Scientist: What surface does this minibinder cover?

Colleague: A patch of strands, loops and short helices on a DUF669 domain-containing protein from an unclassified Mesorhizobium. All structures and effects on binding here are computed predictions, not measurements.

Scientist: The target sequence is: MGIIASDKGGTFELPPVGVFPAICVQVIDLGTQTNEYQGEVSTVRQIRLAWELTGDDRLGSGASFQMKNKEPFLVTEIVTLSLNERANLRRLLEGWRGRPFTEDELKGFDIVNLLGKPCLLDIAQKAKLNGGTKSYVQSIKRWPSGEEPKAPYNQLLQFSLEEGDYRPEVYEGLTSWLKEKIALSPQWKERNGMTVTATPKKASDDAPFDDEIPF

The 92-residue binder starts as: QLSEEDRKQFRELVERLERLLKSGDDKAAIEQFLKIRRAFERAMAESDNQDEEDDGDSQESNFFIRLYAKLLYGGASSLTENDIEMLRRLAQ

Modelled complex:
Amino acid sequence: MGIIASDKGGTFELPPVGVFPAICVQVIDLGTQTNEYQGEVSTVRQIRLAWELTGDDRLGSGASFQMKNKEPFLVTEIVTLSLNERANLRRLLEGWRGRPFTEDELKGFDIVNLLGKPCLLDIAQKAKLNGGTKSYVQSIKRWPSGEEPKAPYNQLLQFSLEEGDYRPEVYEGLTSWLKEKIALSPQWKERNGMTVTATPKKASDDAPFDDEIPF
Amino acid sequence: QLSEEDRKQFRELVERLERLLKSGDDKAAIEQFLKIRRAFERAMAESDNQDEEDDGDSQESNFFIRLYAKLLYGGASSLTENDIEMLRRLAQ
């Protein structure tokens, strides 16, 4: 083995490929974010969802839901807070529900309802732009009827930027990357008494947002 | 990988957290935990592996959020010996 400059710093456990029992353990409001991809700019509300894996791969590979230290893997996704017909969140949630949203349900769905709910996660891997590999949630399937889900190992965590729901002590526990991302939002600035100067152009909820854009 | 100086600082911060956990002072334990996370994040930002993106999906990042949630909702007694050992290993 020769000297590899990034060997110790670049080795991280990845969630494995497969279909895994899971439970949603985090719903984190990121506020309104501005994203750019291939010259196109969007301004959309985003959320970060996290799932804890609760059992081994259902496809028979033998892949474990646990890291070497026996802690369950966490898998996370940042999605646009939209139930537009082209939105990734809608596709994921319709799979999780096992049925489409009705017109009445599309008028308002409280994403906090996802917290603590079990599902089956279809985890895949893709190449990162800078090299290396990233695990991601390709799809979500409904929890099988008649099976009892495990209680979560992790504490459930909700973070909201809505007036009356904002808890700064929860914000303080988020990582620096998440805190910096959230602090860019006008919602966070409003909660913290900062001037919201420009009226941002509204992003159209009709336009699809490519969830492959690097964050 | 952390530098030798950063590993020393990190170990000292973790040792202080251990003492605070034994005393049962939840607010002080939370404050000390946040110092540990900030020190870790600062050290990683200075490391030679900055070519890797930190997009919040790393298991180390999730580990810090998880432990914080335990402290916030469960207090100092909620952190297990395994949790502390995992913190020590981050300095290795």

What does the first round, R66Q in binder helix 3, do?

Colleague: The calculation favors it, making this the parent sequence, on which further mutations build. Arginine forms a salt bridge with target E71; glutamine gives that up, stays against target N154 and adds target L74. A shorter, neutral side chain may fit better here.

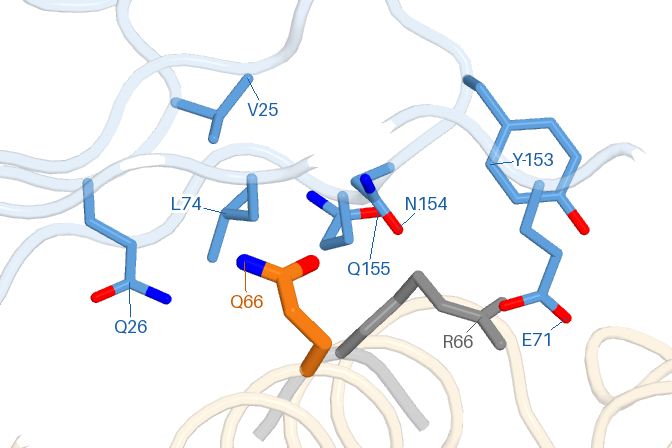
R66Q near target E71, L74 and N154, with the old side chain gray, the new one orange and target residues blue. The close-ups each come from a single predicted structure, whose polar contacts are dashed; only those that persist from model to model count as bonds in the text.

Scientist: And D55S, in the binder's loop?

Colleague: It makes little difference and is not kept. Aspartate rests on target W177 while serine finds no lasting partner, so that contact seems dispensable.

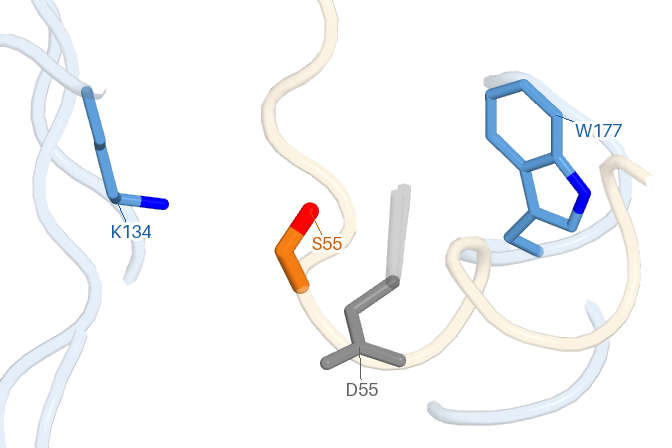
D55S with target K134 and W177.

Scientist: What about E52A in the loop with L72I in helix 3?

Colleague: The pair is disfavored. Leucine lies against target E169 and V170, whereas isoleucine, branching nearer the backbone, only grazes V170. Alanine loses a faint contact with target N130. I suspect the lost leucine packing, though this round cannot separate the two.

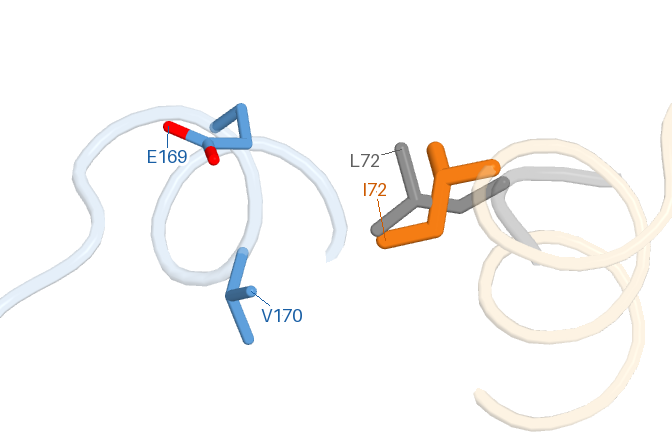
L72I with target E169 and V170.

Scientist: How does I65K, in helix 3, fare?

Colleague: It is strongly disfavored. Isoleucine sits against target L174 and T175; with lysine, the binder cannot be placed reliably. Burying a charge there is probably costly.

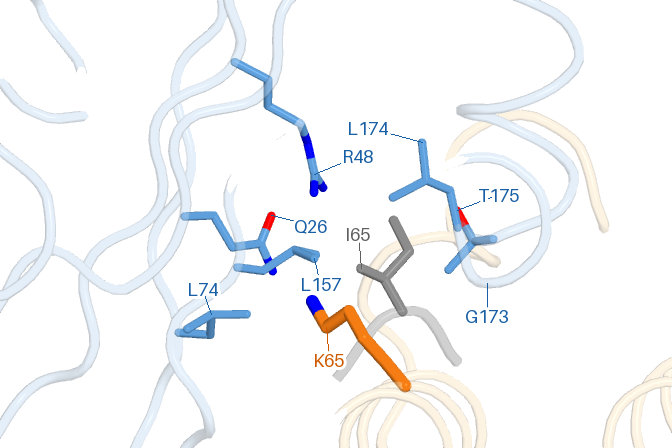
I65K with target R48, L174 and T175.

Scientist: And G56Y, back in the loop?

Colleague: The calculation is indifferent, so glycine stays. It only brushes target R48 and W177, while tyrosine packs against target I78 and W177 and makes a backbone hydrogen bond to R48. Binder D54 gains a salt bridge to target K128, but binder D55 leaves W177. Added contacts need not improve predicted binding.

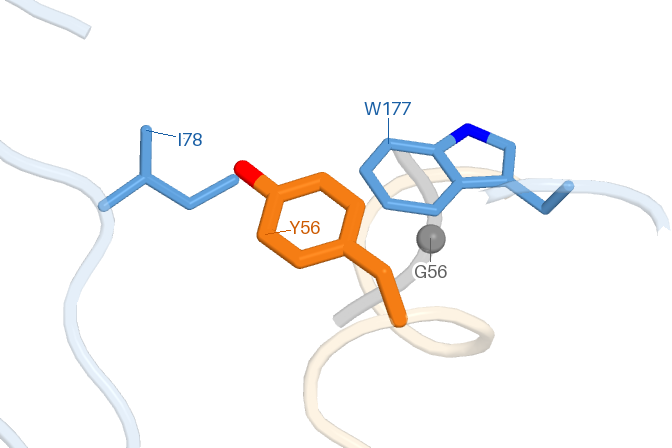
G56Y with target I78 and W177.

Scientist: What happens with L72A alone?

Colleague: That mutation is heavily disfavored. Alanine loses leucine's hold on target E169 and V170, suggesting that this position needs a nonpolar side chain long enough to reach the target helix.

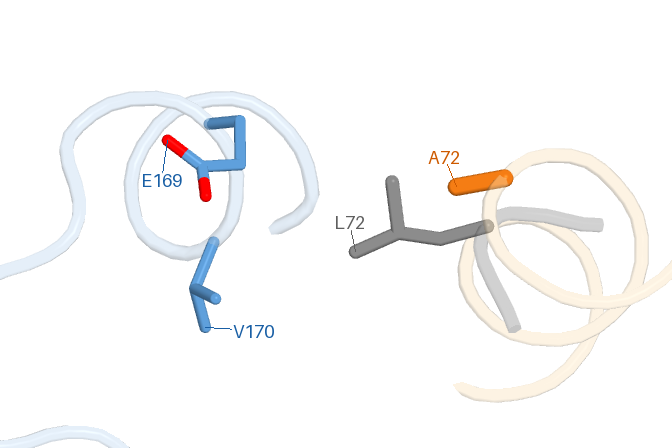
L72A with target E169 and V170.

Scientist: And A69E in helix 3 with D83N in helix 4?

Colleague: Together they are strongly disfavored. Glutamate touches target Q155 and L157 as alanine does, but binder Y73 trades Q155 for a hydrogen bond to target R167, and binder N82 loses its bond to the backbone of target N69. Asparagine removes a like charge near target E71, which ought to help, so a bulkier, charged residue at 69 is the likelier cause.

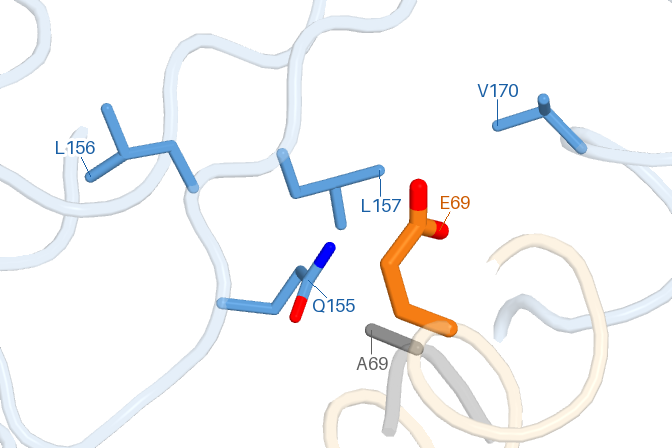
A69E with target Q155, L157 and V170.

Scientist: What about F63Y with A69R, both in helix 3?

Colleague: The calculation disfavors them by a wide margin. In the parent sequence, F63 meets target F12, and A69 meets target Q155 and L157; the variant has no dependable placement. Arginine may crowd the alanine's site, but the tyrosine could contribute.

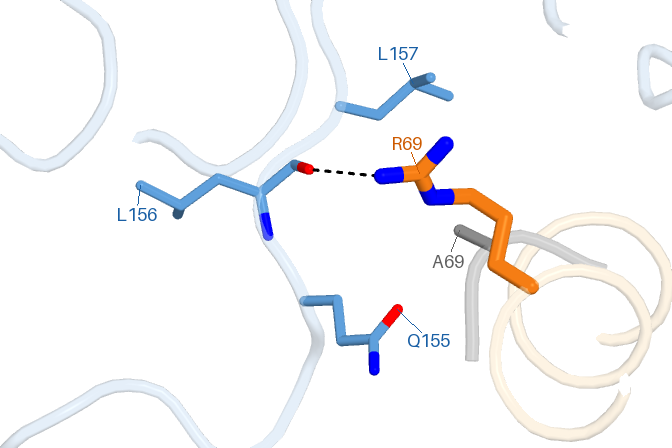
A69R with target Q155, L156 and L157.

Scientist: And E52Y with Q59N, early in helix 3?

Colleague: They come out about level, and neither is kept. Tyrosine loses the faint contact with target N130. Asparagine retains glutamine's contact with target F12 and bonds to the backbone of target E13. Elsewhere, binder Y73 gains packing while binder E41 and D55 lose some, perhaps balancing out.

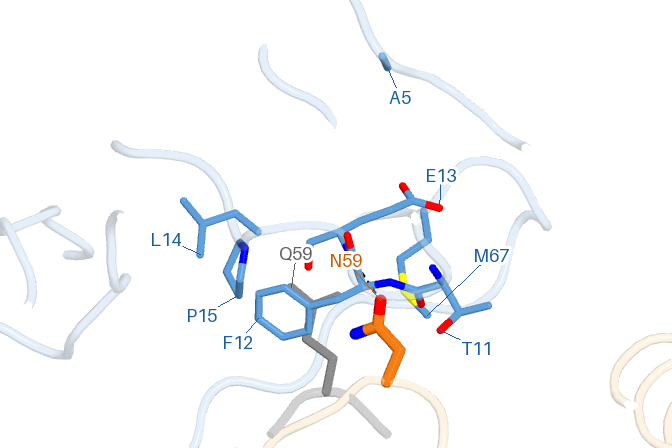
Q59N with target F12, E13 and M67.

Scientist: What does E41Y in helix 2 do alongside E53N in the loop?

Colleague: This round is disfavored. Binder E41 hydrogen-bonds to the backbone and side chain of target S176, whereas tyrosine merely skims target T175. Asparagine loses the contacts of E53 with target K128 and N130. Either loss could matter.

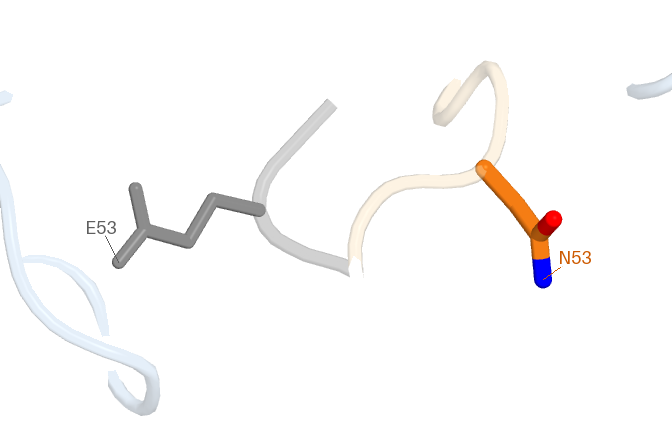
E53N, with the old binder laid onto the new pose and no target residue near enough to draw.

Scientist: And N62L, in helix 3?

Colleague: It is favored and joins R66Q in the parent sequence. Leucine gives up asparagine's hydrogen bond to target R48, keeps target L74 and adds target T76. Binder Q59 and Y73 also gain packing, on target M67 and L157 respectively. This strand surface appears to suit a nonpolar partner.

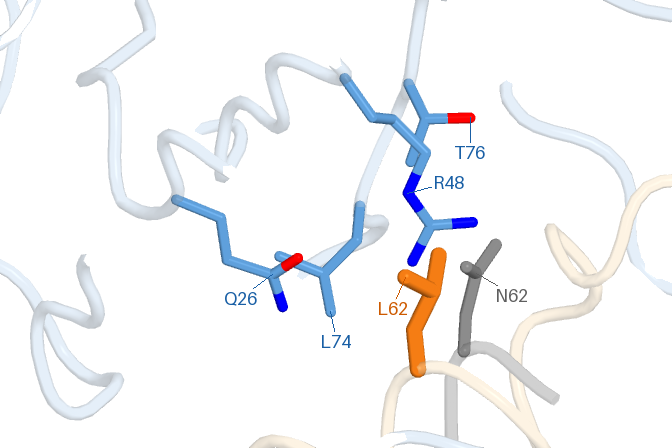
N62L with target R48, L74 and T76.

Scientist: How about I65M?

Colleague: The result is essentially unchanged, so isoleucine stays. Methionine keeps target L174 and T175 and reaches target L178, while binder Y73 loses target L157. Set against lysine, this suggests the site accepts another hydrophobic shape more readily than a charge.

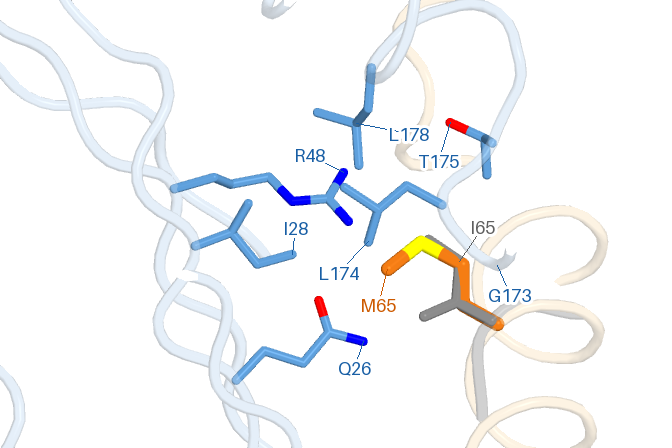
I65M with target L174, T175 and L178.

Scientist: And R37M in helix 2 with Y68H in helix 3?

Colleague: The calculation favors the pair, and both are carried forward. Arginine bonds to the backbone of target E172, G173 and L174, but sits near the positive target K179. Methionine instead lies along target G173, L174 and T175, while binder R38 takes over the bonds to E172 and L174. Histidine keeps tyrosine's contact with target G173 but loses its bond to the backbone of target E169. Neither mutation can be credited alone.

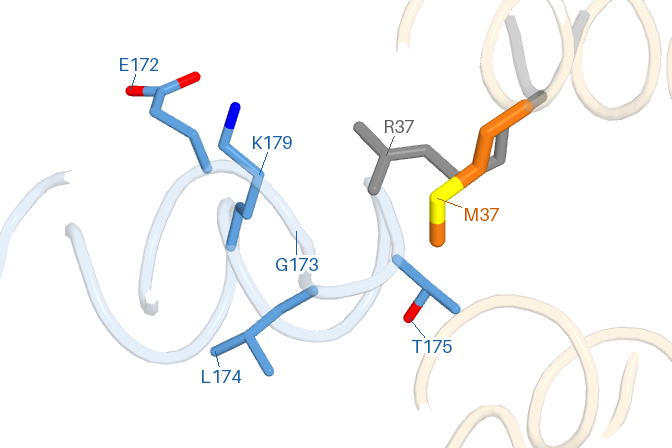
R37M with target G173, L174, T175 and K179.

Scientist: What if I65M is now combined with R89Q in helix 4?

Colleague: It is a draw, and the parent sequence stands. Methionine again reaches target L178, but binder M37 and Y73 lose some packing. Glutamine drops arginine's marginal contact with target N69.

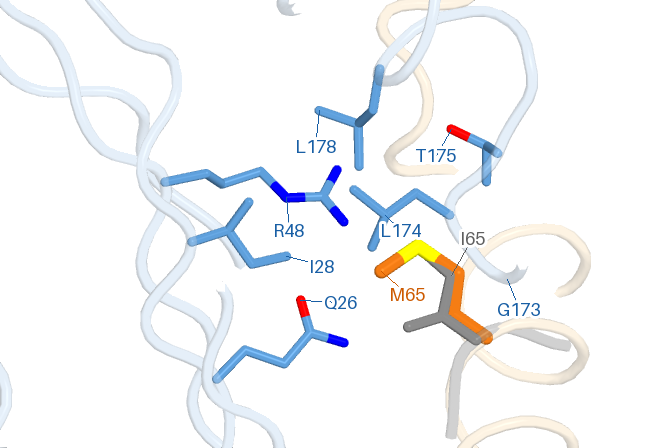
I65M with target G173, L174, T175 and L178.

Scientist: And K70R in helix 3 with D83Q?

Colleague: They are neither favored nor disfavored, and are not kept. Lysine grazes target Q155, while arginine bonds to the backbone of target Y153. Glutamine removes the like charge beside target E71. Binder Y73 loses target L157, but the contacts do not clearly explain the tie.

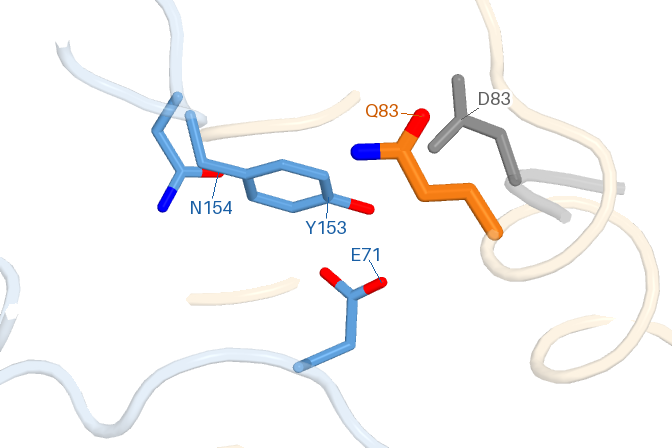
D83Q with target E71, Y153 and N154.

Scientist: Which design is best overall?

Colleague: The one carrying R37M, N62L, R66Q and Y68H, which the calculation strongly favors over the start, with a confidently predicted interface. Its sequence is: QLSEEDRKQFRELVERLERLLKSGDDKAAIEQFLKIMRAFERAMAESDNQDEEDDGDSQESLFFIQLHAKLLYGGASSLTENDIEMLRRLAQ

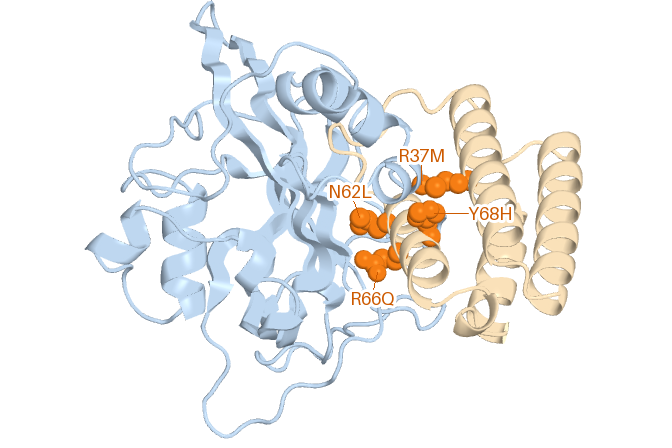
The final complex, target pale blue and binder pale orange, with side chains that differ from the start as orange spheres.

Scientist: So what does this target want from a binder?

Colleague: The predictions favor largely uncharged packing along binder helix 3: leucine at 62 against target L74 and T76, isoleucine or methionine at 65 against target L174 and T175, glutamine at 66 by target N154, and leucine at 72 against target E169 and V170. A small residue at 69 appears to suit target Q155 and L157. Binder M37 and H68 are favored as a pair, with binder R38 and E41 supplying hydrogen bonds to the target backbone. The predictions argue against lysine at 65, shortening 72 and, less certainly, large charged residues at 69 or replacing E41 and E53 together.